Recognition of a bleomycin resistance protein by a nanobody

A surface that mixes aromatic rings, histidines and acidic groups poses a problem of balance: a binder must cover its nonpolar faces while compensating any polar groups that lose contact with water. This site on the bleomycin resistance protein from Nocardia spreads such a mixture across β-strands and loops. All structures and binding effects described here come from computational prediction rather than measurement.

Target sequence: MAAESSNLSAPVPILRIFDVAKAYEFYRDYLGFTVDWEHRFEPGLPLYAQVSRAAATLHLSEHHGDGTPGTTLWIAVDDIGALHAELASKQYGFARPGAPEDGPGGPGFEVTDPFGNTLRFAQPE

Starting nanobody sequence: QWQLVESGGGLVQAGGSLRLSCTASGRTAILYADGWYRQTAGNEREWVAFIWFLGGTYYADSVKGRFTISRDNAKNTVYLQMNSLKPEDTAVYYCARVEYSAGPAEKLEYWGQGTPVTVSS

Predicted starting complex, target first:
């Protein structure tokens, strides 16, 4: 029996954003994330927020130096068809992902936020 | 619970310098940001400076170029270097820490007891 080692927790990606209203329209209203908390140290200073959906937890940051625009996340999904249908049913004006296509890690599709961050969803076998 | 303890305040002549320190005890490894506020009698606390956990710094317009916020993570201490002090900088200075919990609904704010600074002409 091997001794247990110290384990890492799931990472929380920090994604750079430049407009809070547009970020919440995409992550909260379109992708169905919940805004768990948000913070500005003072009015006019950058926002930092946690959003989550099921096991996926993200931080959204207006802070200079946090994250790099153009970040891509690969996110495993239990039912890619159901997720695609959910997003297709919504009235988000800036993107409509194509039907899921075969690729590494199973059928999937991508969405890109207004800031160039990409979420690739895929259903593993 | 965090305990924040300020030190370094005192009486100084205009044009002089002071360095305030704020040491946190009871620290656990979580995301946090630190800042300094100041307050004169009968007024609301005024934000002075703030340092983000990834190191970005921000300053109120009234102190830009004169004050510098910095952090020593090994000592769990945040500093406010105050140069070119003016009589209007006279106030009680408070450090504050905001912690971001791993849970979905909590942000926690902590405040020190304050350290008085008097700048005489």
């Amino acid at each position: 029996m091997a001794a247990e080692s110290s384990n890492l927790s799931a990472p929380v990606p920090i994604l750079r954003i430049f407009d809070v209203a547009k970020a919440y329209e995409f992550y909260r209203d379109y992708l169905g994330f919940t805004v768990d908390w948000e913070h500005r140290f003072e009015p006019g200073l950058p926002l930092y927020a946690q959003v989550s959906r099921a096991a996926a937890t993200l931080h959204l940051s207006e802070h200079h130096g946090d994250g790099t625009p153009g970040t891509t996340l690969w996110i495993a999904v239990d039912d890619i068809g159901a997720l695609h249908a959910e997003l297709a049913s919504k009235q988000y004006g800036f993107a409509r992902p194509g039907a899921p296509e075969d690729g590494p890690g199973g059928p999937g599709f991508e969405v890109t936020d207004p800031f160039g961050n990409t979420l690739r969803f895929a259903q593993p076998e | 619970q965090w305990q924040l303890v300020e030190s370094g305040g005192g009486l100084v002549q205009a044009g002089g310098s002071l360095r305030l320190s704020c040491t946190a005890s009871g620290r656990t490894a979580i995301l946090y940001a630190d800042g300094w506020y100041r307050q004169t009698a009968g007024n609301e606390r005024e934000w002075v400076a703030f340092i983000w956990f990834l190191g970005g710094t921000y300053y109120a317009d009234s102190v830009k170029g004169r004050f510098t916020i910095s952090r020593d993570n090994a000592k769990n201490t945040v500093y406010l270097q105050m140069n070119s002090l003016k009589p209007e900088d006279t106030a009680v200075y408070y450090c504050a820490r905001v912690e971001y919990s791993a849970g979905p609904a909590e942000k926690l704010e902590y405040w020190g007891q304050g350290t008085p600074v008097t700048v005489s002409s």

Residues are numbered sequentially along each chain, not by an antibody scheme. In the starting model, the binder's framework residues Tyr37 and Trp47 meet the target loop carrying Phe41, Glu42 and Leu45. The second complementarity-determining region (CDR2) extends from there to target His63 and Asp66, while CDR3 lies against target Trp37 and His39 on a strand. Each trial is made from, and compared with, the best design so far, called the template.

Trial 1. W52H + Y100D is strongly disfavored by the calculation. In the template, binder Trp52 in CDR2 lies against target Tyr48, His63 and Asp66 and hydrogen-bonds to the aspartate. Binder Tyr100 in CDR3 covers target Trp37 and His39 and hydrogen-bonds to the histidine. The variant cannot be placed reliably on the target. Losing two broad aromatic surfaces is a plausible cause, although the edits cannot be judged separately, and both are dropped.

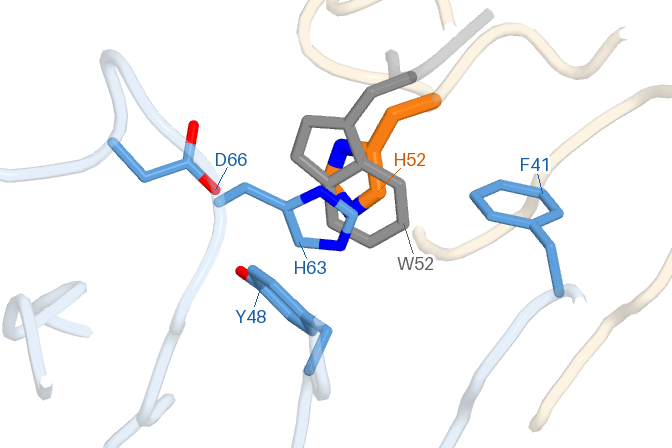
W52H is shown with target Phe41, Tyr48, His63 and Asp66, with the old side chain gray, the new one orange and target residues blue. These views use one predicted model apiece and draw its polar contacts as dashes; the text follows the consensus of the predictions, so the two can differ.

Trial 2. L54K leaves predicted affinity essentially unchanged. In CDR2, binder Leu54 rests against target Asp66, whereas the lysine rests against neighboring Gly65. The added positive charge forms no modelled salt bridge with the aspartate, so a nearby opposite charge is no assurance of a gain. The template keeps leucine.

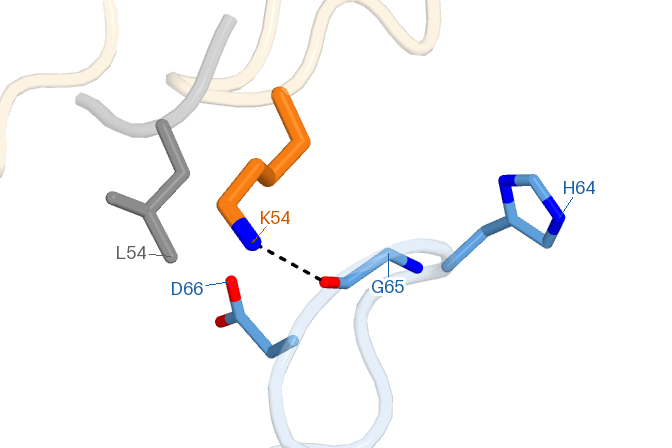
L54K is shown beside target His64, Gly65 and Asp66.

Trial 3. With L54N, predicted affinity rises. Leucine offers target Asp66 only nonpolar contact, but asparagine hydrogen-bonds both to that residue and to the backbone of target His64. A short amide appears to suit this polar loop, even though binder Tyr58 loses contact with target Leu45. Asn54 enters the template.

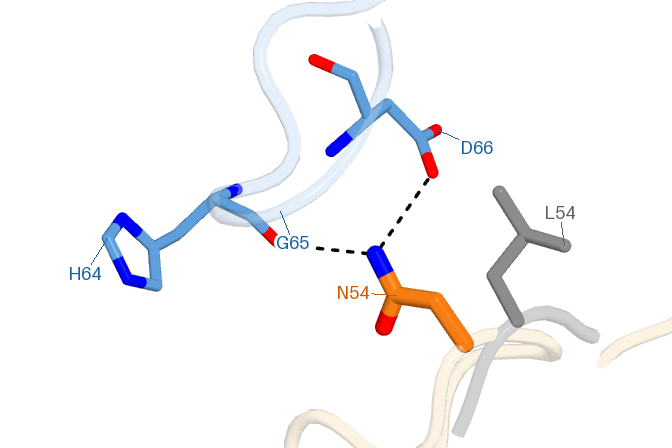
L54N is shown beside target His64, Gly65 and Asp66.

Trial 4. L31N + V98R is predicted to be harmful. Binder Leu31 in CDR1 touches target Tyr48, while its replacement finds no lasting partner. Binder Val98 in CDR3 touches target His39 and Phe41, of which arginine retains only His39. Each edit removes a contact between an aliphatic group and an aromatic ring, so either could be responsible. Neither is kept.

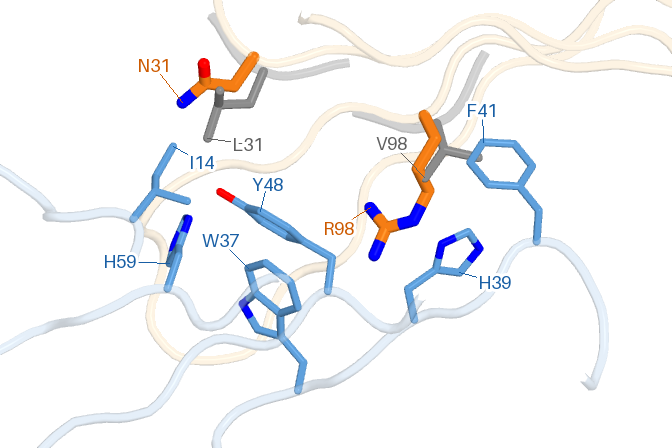
L31N + V98R is shown with target Ile14, Trp37, His39, Phe41, Tyr48 and His59.

Trial 5. N54S + S101G is predicted to be harmless, with no clear gain. Binder Ser54 preserves the hydrogen bond to target Asp66 but loses that to the His64 backbone. In CDR3, Ser101 only grazes target Trp37, Gln50 and His59, whereas glycine makes a backbone hydrogen bond to His59. The effects may cancel, or both may be small. The template stands.

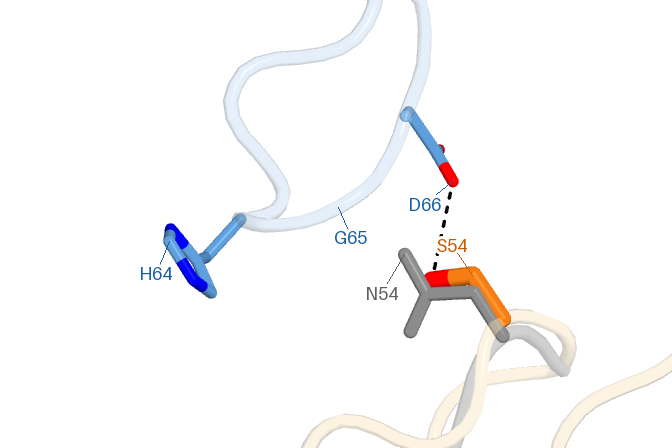
N54S is shown near target His64, Gly65 and Asp66.

Trial 6. For N54K + V98T, predicted affinity is lower. Binder Lys54 lies against target Gly65 and bonds to its backbone, giving up both of the asparagine's hydrogen bonds. Binder Thr98 keeps contact with target Phe41 but not His39. Since lysine only matches leucine in trial 2, losing asparagine could suffice to explain the decline, leaving threonine's effect uncertain. Both edits are set aside.

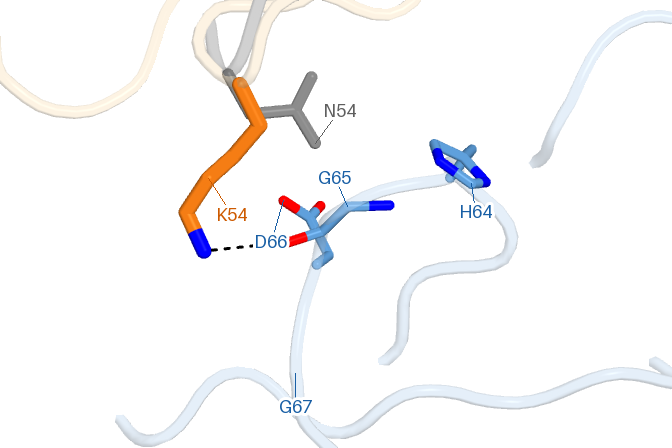
N54K is shown with target His64, Gly65, Asp66 and Gly67.

Trial 7. N54S + Y100N is disfavored by the calculation. Here binder Ser54 retains the hydrogen bonds to target Asp66 and the His64 backbone, and also touches Gly65. Binder Tyr100 contacts target Trp37, His39 and Tyr48 in this template, but asparagine merely brushes Tyr48 and lacks the bond to His39. The missing ring is the likelier cause, though this pair does not isolate it. A new hydrogen bond from binder Tyr37 to target Glu42 and closer contact between binder Pro104 and target Trp37 apparently fail to compensate. The template is unchanged.

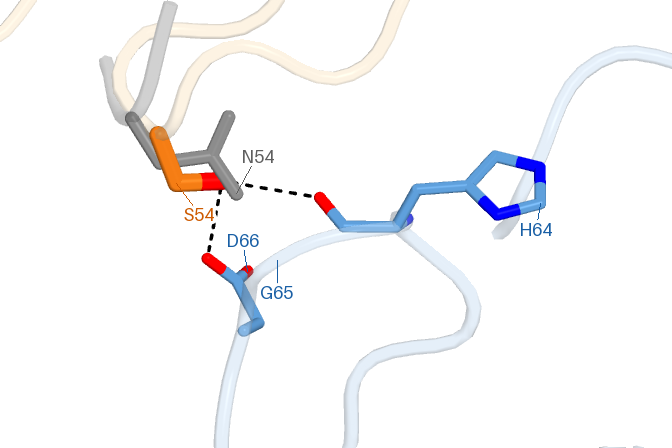
N54S is shown alongside target His64, Gly65 and Asp66.

Trial 8. With N54L + P104T, predicted affinity falls. Binder Leu54 again touches target Asp66 without hydrogen bonding. In CDR3, Pro104 makes only glancing contact with target Trp37 and Gln50, whereas threonine bonds to both through its backbone. Those bonds seem insufficient to offset reversing the edit of trial 3, and the pair is discarded.

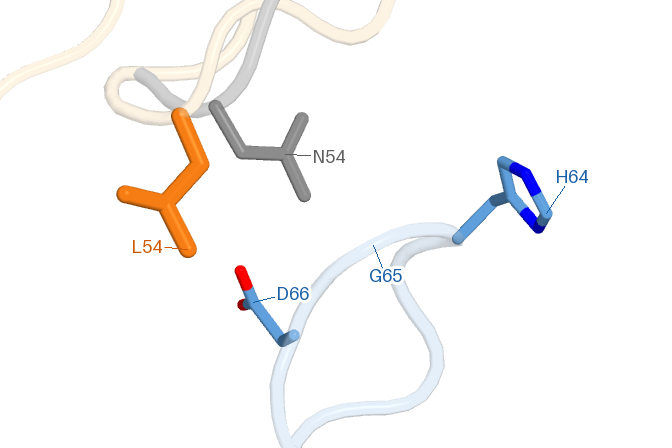
N54L is shown beside target His64, Gly65 and Asp66.

Trial 9. A33M + W52Q gives a much lower predicted affinity. In the template, binder Ala33 in CDR1 sits against target Phe41, and binder Trp52 spans target Tyr48, His63 and Asp66. The variant yields no dependable bound arrangement. Methionine may crowd a tight space, and glutamine cannot supply the face of an indole. Both severe losses so far involve Trp52, but each includes a second edit. The template is retained.

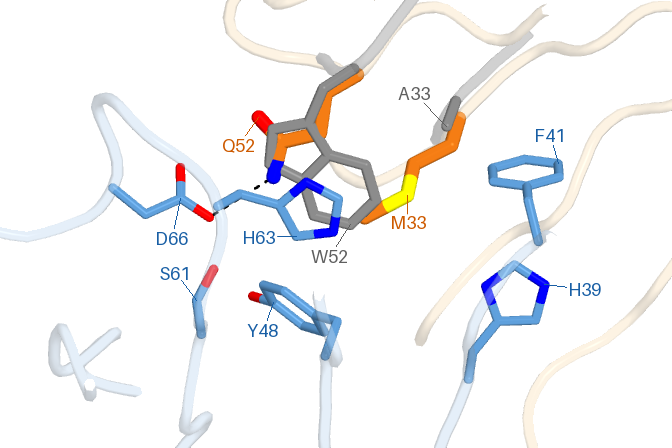
A33M + W52Q is shown with target His39, Phe41, Tyr48, Ser61, His63 and Asp66.

Trial 10. P104Q + K107P is favored by the calculation. Binder Gln104 replaces proline's marginal contacts with a backbone hydrogen bond to target Trp37. Binder Pro107 lies against both target Trp37 and His39, where lysine reaches only His39. Relocating the proline frees a backbone NH at one position and restrains another, which may help CDR3 fit the strand. The credit belongs to the pair, and both edits join the template.

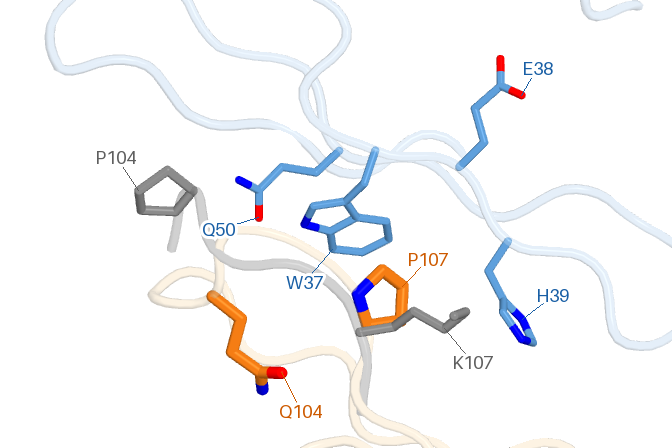
P104Q + K107P is shown with target Trp37, Glu38, His39 and Gln50.

Trial 11. Y100N alone is predicted to be harmful. The binder's asparagine still touches target Trp37, but loses tyrosine's contacts with His39 and Tyr48, including the hydrogen bond to His39. This single edit supports the reading of trial 7: a small amide apparently cannot span three target rings as tyrosine does. Tyr100 stays.

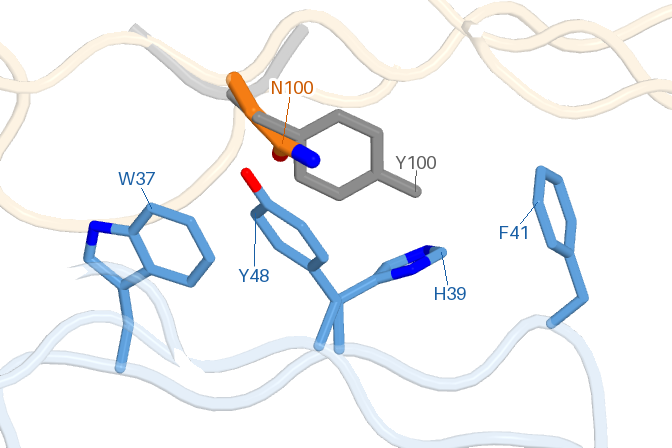
Y100N is shown among target Trp37, His39, Phe41 and Tyr48.

Trial 12. After P107A, predicted affinity is about the same. Binder Ala107 preserves contact with target Trp37 and His39, although binder Tyr58 loses its hydrogen bond to target His63. A compact nonpolar side chain therefore seems sufficient here, even without proline's rigidity. The template keeps Pro107.

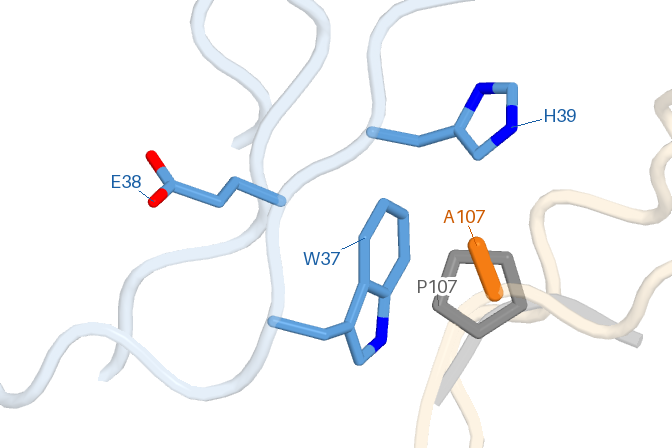
P107A is shown with target Trp37, Glu38 and His39.

Trial 13. A105P is neutral in the calculation. At this CDR3 position, alanine and proline alike only skim target Asp36 and Trp37, consistent with a peripheral residue that contributes little. The edit is not carried forward.

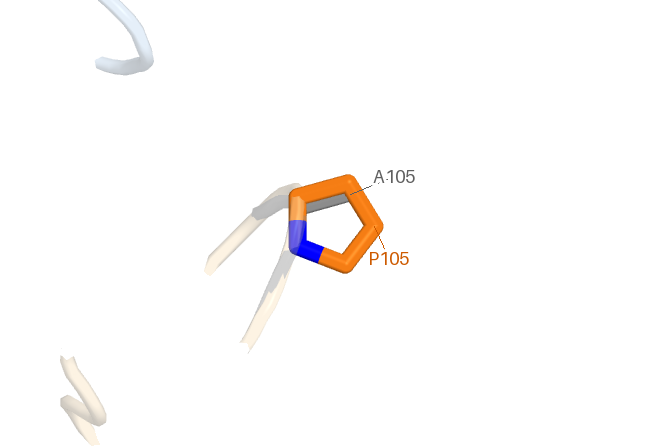
A105P is shown with no target residue close enough to be drawn.

Trial 14. A102D makes little difference to predicted affinity. Binder Ala102 in CDR3 lightly touches target Val12 and Gln50. Aspartate sits more firmly against Val12, and the backbone of binder Gly103 gains a hydrogen bond to target Gln50. The added contacts do not explain the unchanged result, though the cost of placing a charge beside a nonpolar group may offset them. Ala102 remains.

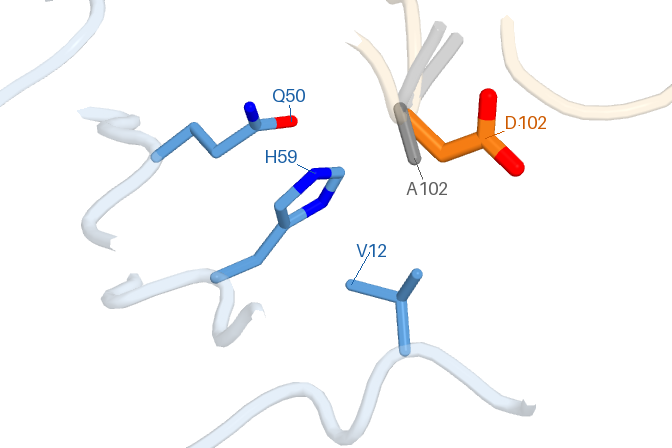
A102D is shown near target Val12, Gln50 and His59.

Trial 15. F50Y is predicted to be helpful. In CDR2, tyrosine preserves phenylalanine's contacts with target Phe41, Leu45 and His63, and adds a hydrogen bond to His63. Binder Tyr58 exchanges its own bond to that histidine for a packing contact, while binder Trp52 loses a contact with target Phe41. The gain probably comes from adding a polar partner to a ring that is already well seated. Tyr50 enters the template.

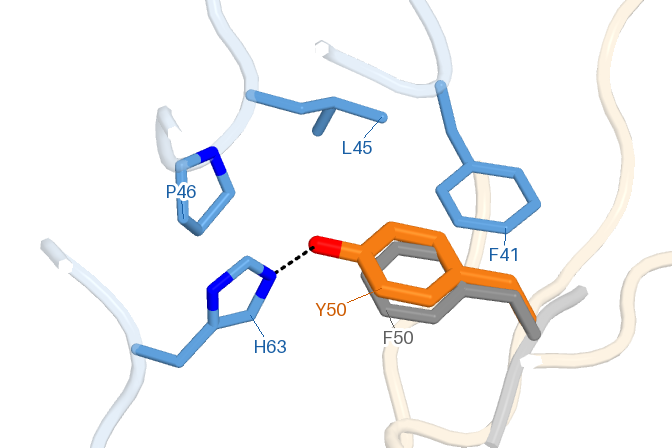
F50Y is shown with target Phe41, Leu45, Pro46 and His63.

Trial 16. With Y50F + Y58H, predicted affinity falls. Binder Phe50 keeps the ring contacts but lacks the hydrogen bond to target His63. Also in CDR2, His58 scarcely reaches target Pro46 and His63, against which tyrosine rests. Binder Trp52 regains contact with target Phe41. Reversing trial 15 could account for the loss, so the cost of Y58H itself is unresolved. Neither edit is kept.

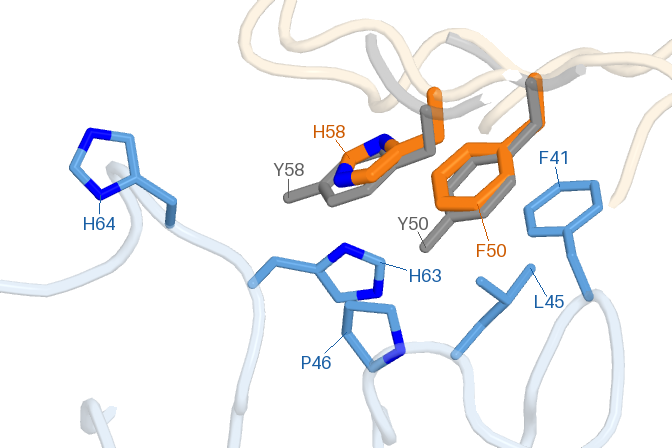
Y50F + Y58H is shown with target Phe41, Leu45, Pro46, His63 and His64.

The best design overall is that of trial 15, which differs from the start by F50Y + L54N + P104Q + K107P. Its predicted affinity is much higher than that of the starting nanobody, and its interface is modelled with confidence.

Final sequence: QWQLVESGGGLVQAGGSLRLSCTASGRTAILYADGWYRQTAGNEREWVAYIWFNGGTYYADSVKGRFTISRDNAKNTVYLQMNSLKPEDTAVYYCARVEYSAGQAEPLEYWGQGTPVTVSS

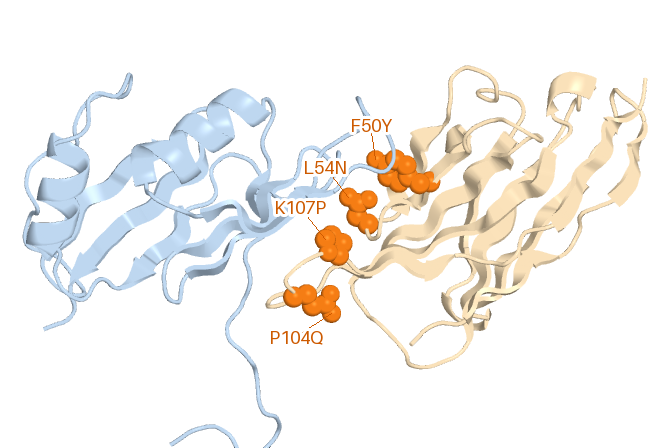
The whole final complex is shown with the target pale blue, the binder pale orange and the side chains that differ from the start as orange spheres.

For this target, the predictions favor an aromatic core with well-placed hydrogen bonds. Binder Tyr50, Trp52 and Tyr100 each combine ring contact with a bond, to target His63, Asp66 and His39 respectively. Single edits support both tyrosines, whereas the case for Trp52 rests on paired edits. Around this core, binder Ala33, Tyr37 and Val98 meet target Phe41, and binder Trp47, Phe53 and Tyr58 extend the aromatic surface.

At binder position 54, the calculation favors a short polar side chain that bonds to target Asp66, with asparagine best supported and serine a possible alternative. In CDR3 it favors Gln104 paired with a compact residue at 107, either proline or alanine, against target Trp37 and His39. The edits tried at binder positions 102 and 105 matter little. The predictions argue against replacing the core aromatics with smaller polar residues and, less certainly, against added bulk or polarity at binder positions 31, 33 and 98.